Mutating a nanobody against Shewanella LolA

The target is the outer membrane lipoprotein carrier protein LolA from Shewanella: MKLRFAKNWLPLHRYLAATLVCLASICSLPSATANTEALKIDSLATMFSDTRQTHGSFEQQKNMSVLTLPLNSNGVYFVDPGKTIVWQQLQPFAQTTLIQNGELTQLVNGEVQPSNQAGASDMVSEMIMALFSGNWQQLTQDFAFKISGDKSHWQAELTPTSGAMAKVFKAIYIQGLDTHIRRISLHEHSGDSTNISLEADDASELPASIERVLKLAAH

The starting binder is a 124-residue nanobody: QVQLVESVGGLVQPGDSLRLSCAASGPIFSNIVLAWFRQVPGKEREFVSHIIGETSTNYADSVEGRFTISRDSAKRTVYLQMNTLAPEDTAAYYCAAIQLRPLFGFFYEPSISWGQGTLVTVSS

Predicted complex (target, then binder):
Amino acid sequence: MKLRFAKNWLPLHRYLAATLVCLASICSLPSATANTEALKIDSLATMFSDTRQTHGSFEQQKNMSVLTLPLNSNGVYFVDPGKTIVWQQLQPFAQTTLIQNGELTQLVNGEVQPSNQAGASDMVSEMIMALFSGNWQQLTQDFAFKISGDKSHWQAELTPTSGAMAKVFKAIYIQGLDTHIRRISLHEHSGDSTNISLEADDASELPASIERVLKLAAH
Amino acid sequence: QVQLVESVGGLVQPGDSLRLSCAASGPIFSNIVLAWFRQVPGKEREFVSHIIGETSTNYADSVEGRFTISRDSAKRTVYLQMNTLAPEDTAAYYCAAIQLRPLFGFFYEPSISWGQGTLVTVSS
């Protein structure tokens, strides 16, 4: 990951300041929540133990140091805890990531991409599956957790503790309501950042675009 | 790797229009960010415009409303239509390709290819 060619550009990543303000708010608010009982990772794992399949929509903003303006995208997602994740960007172009049975499949504009992602992609896939499945104890092998709030409104800061994860991530911030992840902020050592807002959909009907991906995965 | 070759620029008068093109060779995909940058000698290279997919465009404030980025995927070409040119638009113009290879949905491994640059001079 070599983005240093664009370091001469002055980034207008005001969204990093907004993300850091959210981080500062999390750091500056723990006294209100910490005065009662700190929420622990085991408590969150227990909350997720009854989690069923979920789906919904997302909005994403990626700030890249090489670009002055952020990249905005949106789409839909599906999570079957411990089994399947579909992350499907719909705008500005179709891009789907499927994690199933420990394997990652990429589709761009509906076409399956060649698999050349040994090692690093496996590690990221395992992290993502654990995160969305509530298997957060698995993540303690690679991250230190700072958790605040209560079961209905919680925040988590993940700081890498393994050399492999520390080379990629500087920090990960997550906000959730009950068993739903609502916001994810990724900060990379490259200076890049990603902010994601998720909105769960209570409807049992899946988007047709997700059903189509799940049919491909059944083969 | 993507390789990029800009069209010949030119010397124009204030108020004129000029269209730059950039031909791409190698693998170019719809998930690529195509961009134009410019550089005045002695200054840092600055962002001008980018396009993602077929129609998702953004512009620097200094060129918005005057410049238009577009692409023709069949011809493997990105364009910059520059209207109402002013002496302040004098620069070397570079096209760039930013390949966003997804490791997982929202996590990318970027790589950047640069063109050789082409000079546009707007007389004062």

The site combines LolA's hydrophobic strand and helix residues (Trp87, Ile99, Val124, Ile128, Val168) with a patch formed mostly by loops (Met64, Leu67, Leu69, Leu71, Pro92, Phe93). LolA's Asp122 and Glu188 add negative charge. Both chains are numbered sequentially, without an antibody scheme. All structures and outcomes here are computed, so real binding may differ.

Q: Binder Leu100, in CDR3, rests against target Met64. Is Leu100Arg predicted to make the binder stickier?

A: No, far less sticky. The model cannot place this variant reliably. A charge may be hard to accommodate here while the rest of the loop is unchanged.

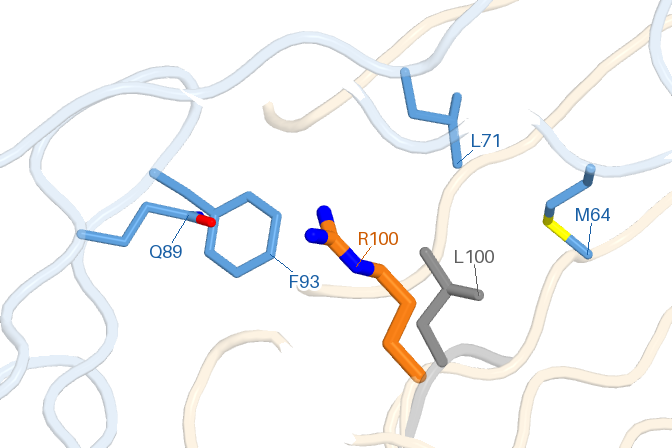
Leu100Arg, with the old side chain gray, the new one orange, and target Met64, Leu71, Gln89 and Phe93 blue. Throughout, dashed lines are the polar contacts of just the one model drawn; the discussion ignores those that don't recur across predictions.

Q: Binder Ile98, in CDR3, touches target Met64 and Leu67. What does Ile98Thr do to target engagement?

A: Engagement is predicted to weaken, and no dependable pose emerges. Smaller, polar threonine probably suits these greasy partners less well.

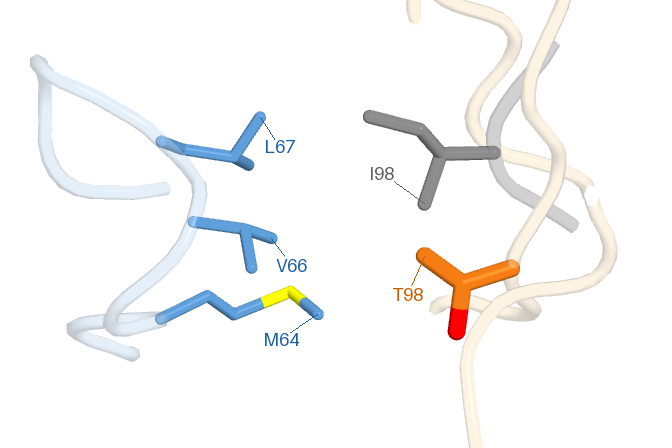
Ile98Thr beside target Met64, Val66 and Leu67.

Q: In CDR3, Pro102 meets target Gln95 and Gln106, Phe104 sits among target residues including Trp87, Ile99 and Ile128, and Tyr108 touches target Lys62. Would Pro102Leu, Phe104Ser and Tyr108Asn together leave binding unaffected?

A: No, predicted binding drops. The binder shifts, and none of the new residues holds a steady contact. Losing the phenylalanine ring is a plausible cause, though this round does not isolate it.

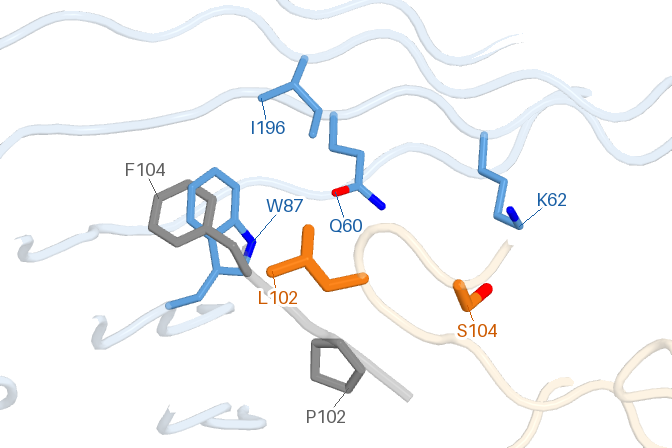
Phe104Ser and Pro102Leu near target Gln60, Lys62, Trp87 and Ile196, with the old binder overlaid on the new pose.

Q: Binder Leu100 touches target Met64, Gly105 makes a backbone hydrogen bond to target Thr97, and Tyr108 touches target Lys62. True or false: combining Leu100Arg, Gly105Lys and Tyr108Arg would outperform the current lead, still the starting design.

A: True, it is predicted to bind better and becomes the current lead. In a shifted pose, Arg100 lies against target Met64 and Leu71, while Lys105 touches target Leu104 and forms a backbone hydrogen bond to Asp122 on LolA. Binder Arg108 has no steady partner, but Arg101 now reaches target Val168 and Glu188. The rearrangement may explain why Leu100Arg, harmful alone, is acceptable in this company.

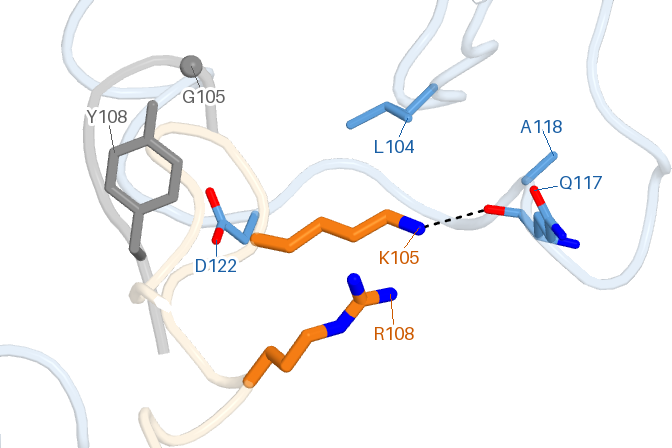
Gly105Lys and Tyr108Arg near target Leu104 and Asp122, with the old binder overlaid on the new pose.

Q: Binder Ser30, in CDR1, touches target Phe93. Does Ser30Leu give better affinity than the current lead has?

A: Yes, predicted affinity improves, and the mutation is kept. Leucine meets the same ring and probably offers it more nonpolar surface.

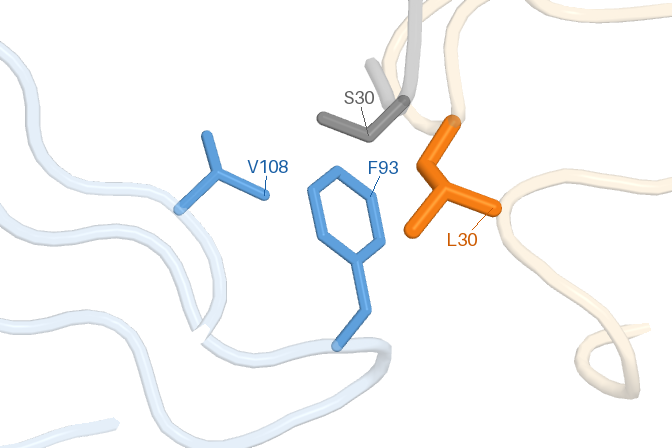
Ser30Leu beside target Phe93 and Val108.

Q: Binder Phe29, in CDR1, grazes target Gln117, and Asn58, in CDR2, rests on target Leu69. Do Phe29Leu and Asn58Gly make the binder stickier?

A: Yes, it is modelled as stickier, and both carry forward. Binder Leu29 has no steady contact and Gly58 only brushes target Leu69, so the contacts do not explain the gain.

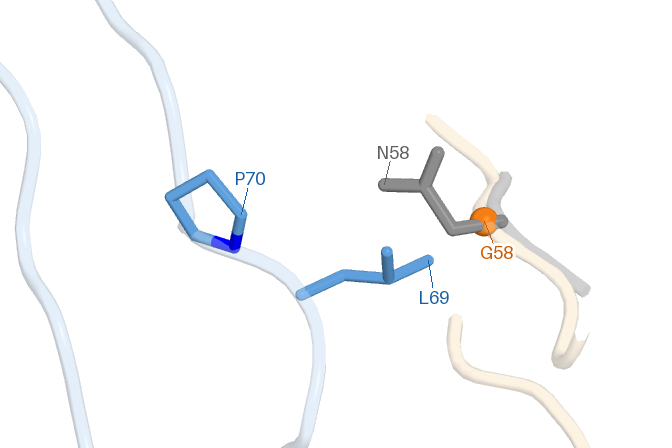
Asn58Gly beside target Leu69 and Pro70.

Q: Binder Asn31 touches target Phe93, Arg101 meets target Val168 and forms a salt bridge with its Glu188, and Leu103 contacts target Trp87, Val124 and Ile196. How do Asn31Gln, Arg101Tyr and Leu103Val together affect engagement?

A: Much weaker engagement is predicted, with no reliable pose. Removing the charge and shortening a hydrophobic side chain could both hurt, but the three effects cannot be separated.

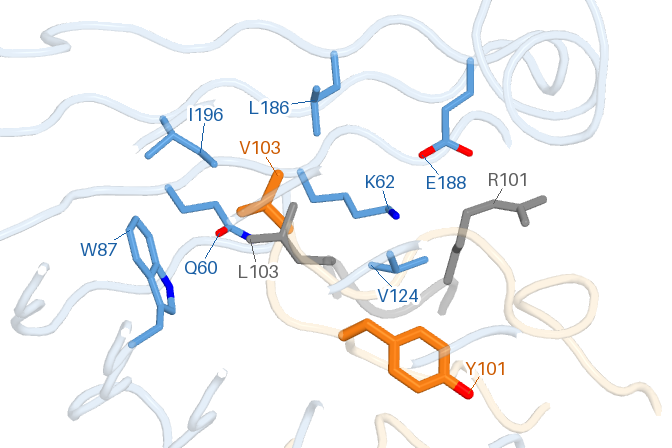
Leu103Val and Arg101Tyr among target Trp87, Val124, Glu188 and Ile196.

Q: Binder Phe104 nestles among target Trp87, Thr97, Ile99, Ser125 and Ile128, while Lys105 contacts target Leu104 and Asp122. Would Phe104Gly with Lys105Pro leave binding unaffected?

A: No, computed binding drops sharply, and the binder's placement is uncertain. Glycine removes the ring and proline restricts the backbone, either of which might unseat CDR3.

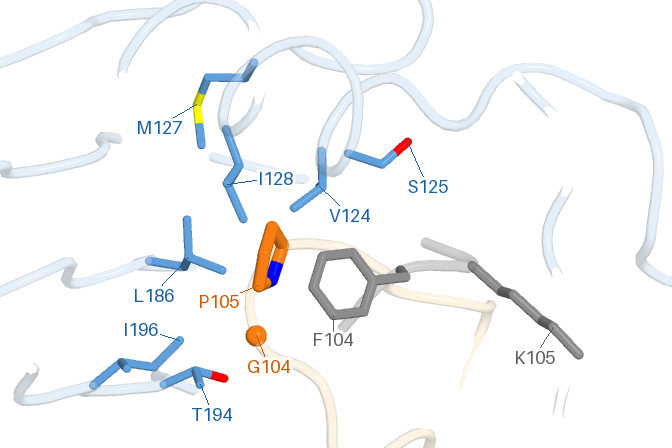
Phe104Gly and Lys105Pro near target Val124, Ser125 and Ile128, with the variant overlaid on the earlier pose.

Q: Binder Ile52, in CDR2, touches target Leu71 and Phe93. True or false: Ile52Leu would outperform the current lead.

A: True, it is predicted to bind better and takes over as the current lead. Leucine keeps both partners and adds target Pro92, while binder Val33 regains contact with target Leu71. Moving the side chain's branch point seems to improve the fit.

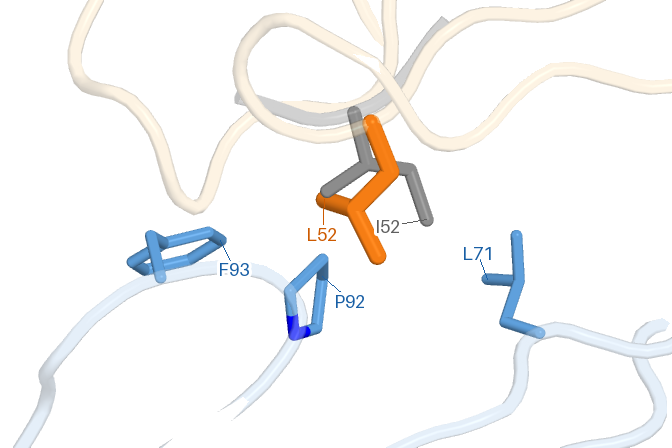
Ile52Leu beside target Leu71, Pro92 and Phe93.

Q: Binder Phe104 still sits in the cluster around target Trp87, Ile99 and Ile128. Does Phe104Gly alone give better affinity?

A: No, predicted affinity is far poorer. Glycine makes no lasting contact, and binder Leu103, Phe106 and Phe107 each lose a partner. The ring probably anchors this whole stretch.

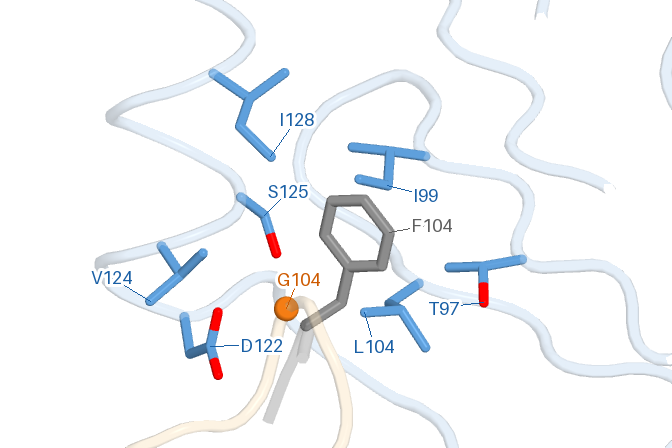
Phe104Gly among target Thr97, Ile99, Ser125 and Ile128.

Q: Binder Phe104 occupies that cluster, and Lys105 touches target Leu104. With Leu52 now in the binder, do Phe104Gly and Lys105Pro make it stickier?

A: No, it is predicted to be far less sticky. The pose shifts, Pro105 reaches target Trp87, Ile99 and Ile128, and Gly104 makes only glancing contacts. Binder Arg101 loses its salt bridge. Proline appears to be a poor stand-in for the aromatic ring.

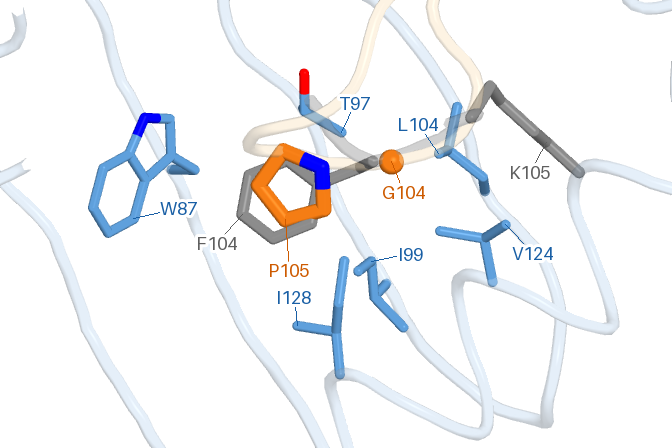
Phe104Gly and Lys105Pro near target Trp87, Ile99 and Ile128, with the old binder overlaid on the new pose.

Q: Binder Lys105 leans on target Leu104. What does Lys105Pro alone mean for engagement?

A: Expected engagement is much weaker. The binder shifts, proline meets target Ile128, and Phe104 loses target Ile99. Since glycine and lysine both allow a seated loop, proline's rigid backbone is a likely cause.

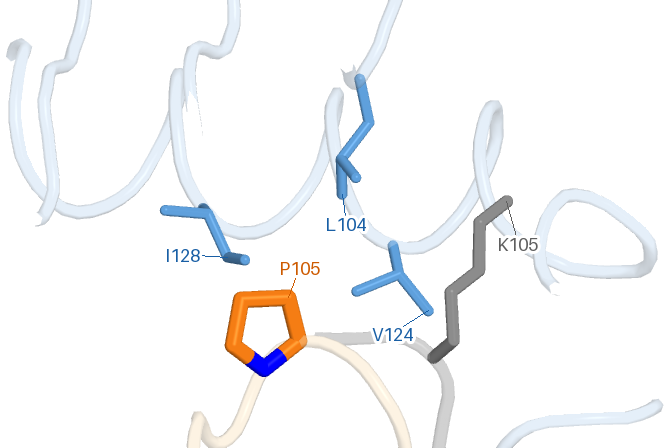
Lys105Pro near target Leu104, Val124 and Ile128, with the old binder overlaid on the new pose.

Q: Binder Phe104 contacts the cluster around target Trp87, and Phe107 touches target Asp122, Ala164, Met165 and Val168. Binder Arg108 has no steady partner. Would Phe104Gly, Phe107Tyr and Arg108His leave binding unaffected?

A: No, modelled binding drops. In an altered pose, Tyr107 meets target Met123, Phe143 and Met165, and His108 hydrogen bonds to target Glu126. These contacts apparently cannot offset those lost at binder positions 104 and 100.

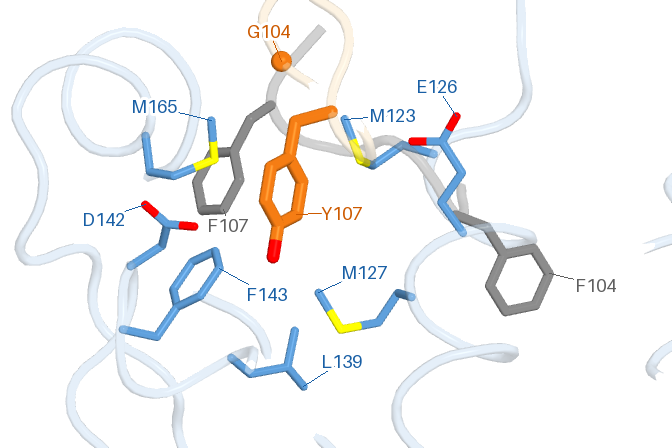
Phe107Tyr and Phe104Gly with target Met123, Phe143 and Met165, the old binder overlaid on the new pose.

Q: Binder Arg101 touches target Val168 and pairs with target Glu188. True or false: Arg101Pro would outperform the current lead.

A: False, it is predicted to underperform. Proline merely grazes target Lys62. The lost salt bridge probably matters, although a stiffer backbone may contribute.

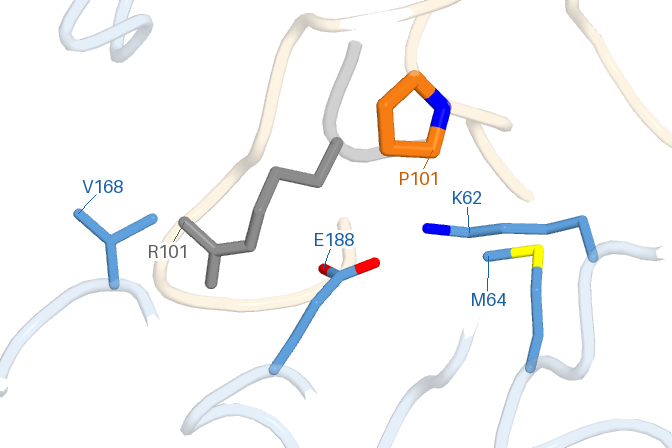
Arg101Pro with target Lys62, Val168 and Glu188.

Q: Binder Leu30 lies against target Phe93. Does Leu30Met give better affinity than the current lead has?

A: No, predicted affinity is about equal, so leucine stays. Methionine touches the same ring, suggesting that either nonpolar side chain serves.

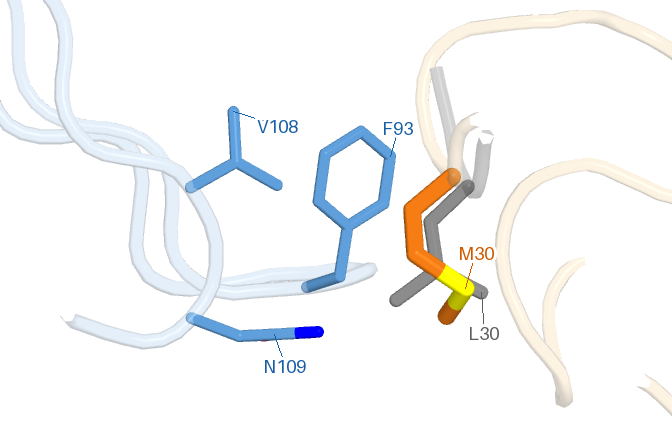
Leu30Met beside target Phe93, Val108 and Asn109.

The best design carries Phe29Leu, Ser30Leu, Ile52Leu, Asn58Gly, Leu100Arg, Gly105Lys and Tyr108Arg, and is predicted to bind far better than the start: QVQLVESVGGLVQPGDSLRLSCAASGPILLNIVLAWFRQVPGKEREFVSHILGETSTGYADSVEGRFTISRDSAKRTVYLQMNTLAPEDTAAYYCAAIQRRPLFKFFREPSISWGQGTLVTVSS

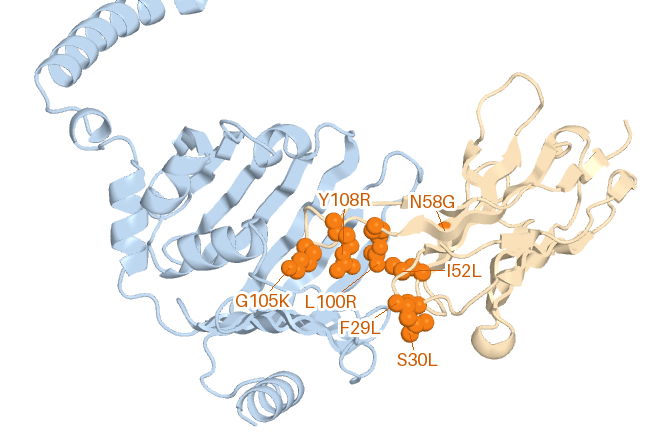
The final complex, with LolA pale blue, the binder pale orange and the mutated side chains as orange spheres.

Against LolA, the predictions favor a hydrophobic CDR3 anchored by Phe104 against target Trp87, Ile99 and Ile128, with binder Leu103, Phe106 and Phe107 extending the nonpolar contact and Arg101 pairing with target Glu188. On the other patch, they favor leucine or methionine at binder position 30 and leucine at 52, both against target Phe93, and isoleucine at 98 against target Met64 and Leu67.

They argue against removing the ring at binder position 104, placing proline at 101 or 105, or putting polar threonine at 98. Arginine at 100 fares badly as a lone change to the starting design and is supported only when introduced with Lys105 and Arg108.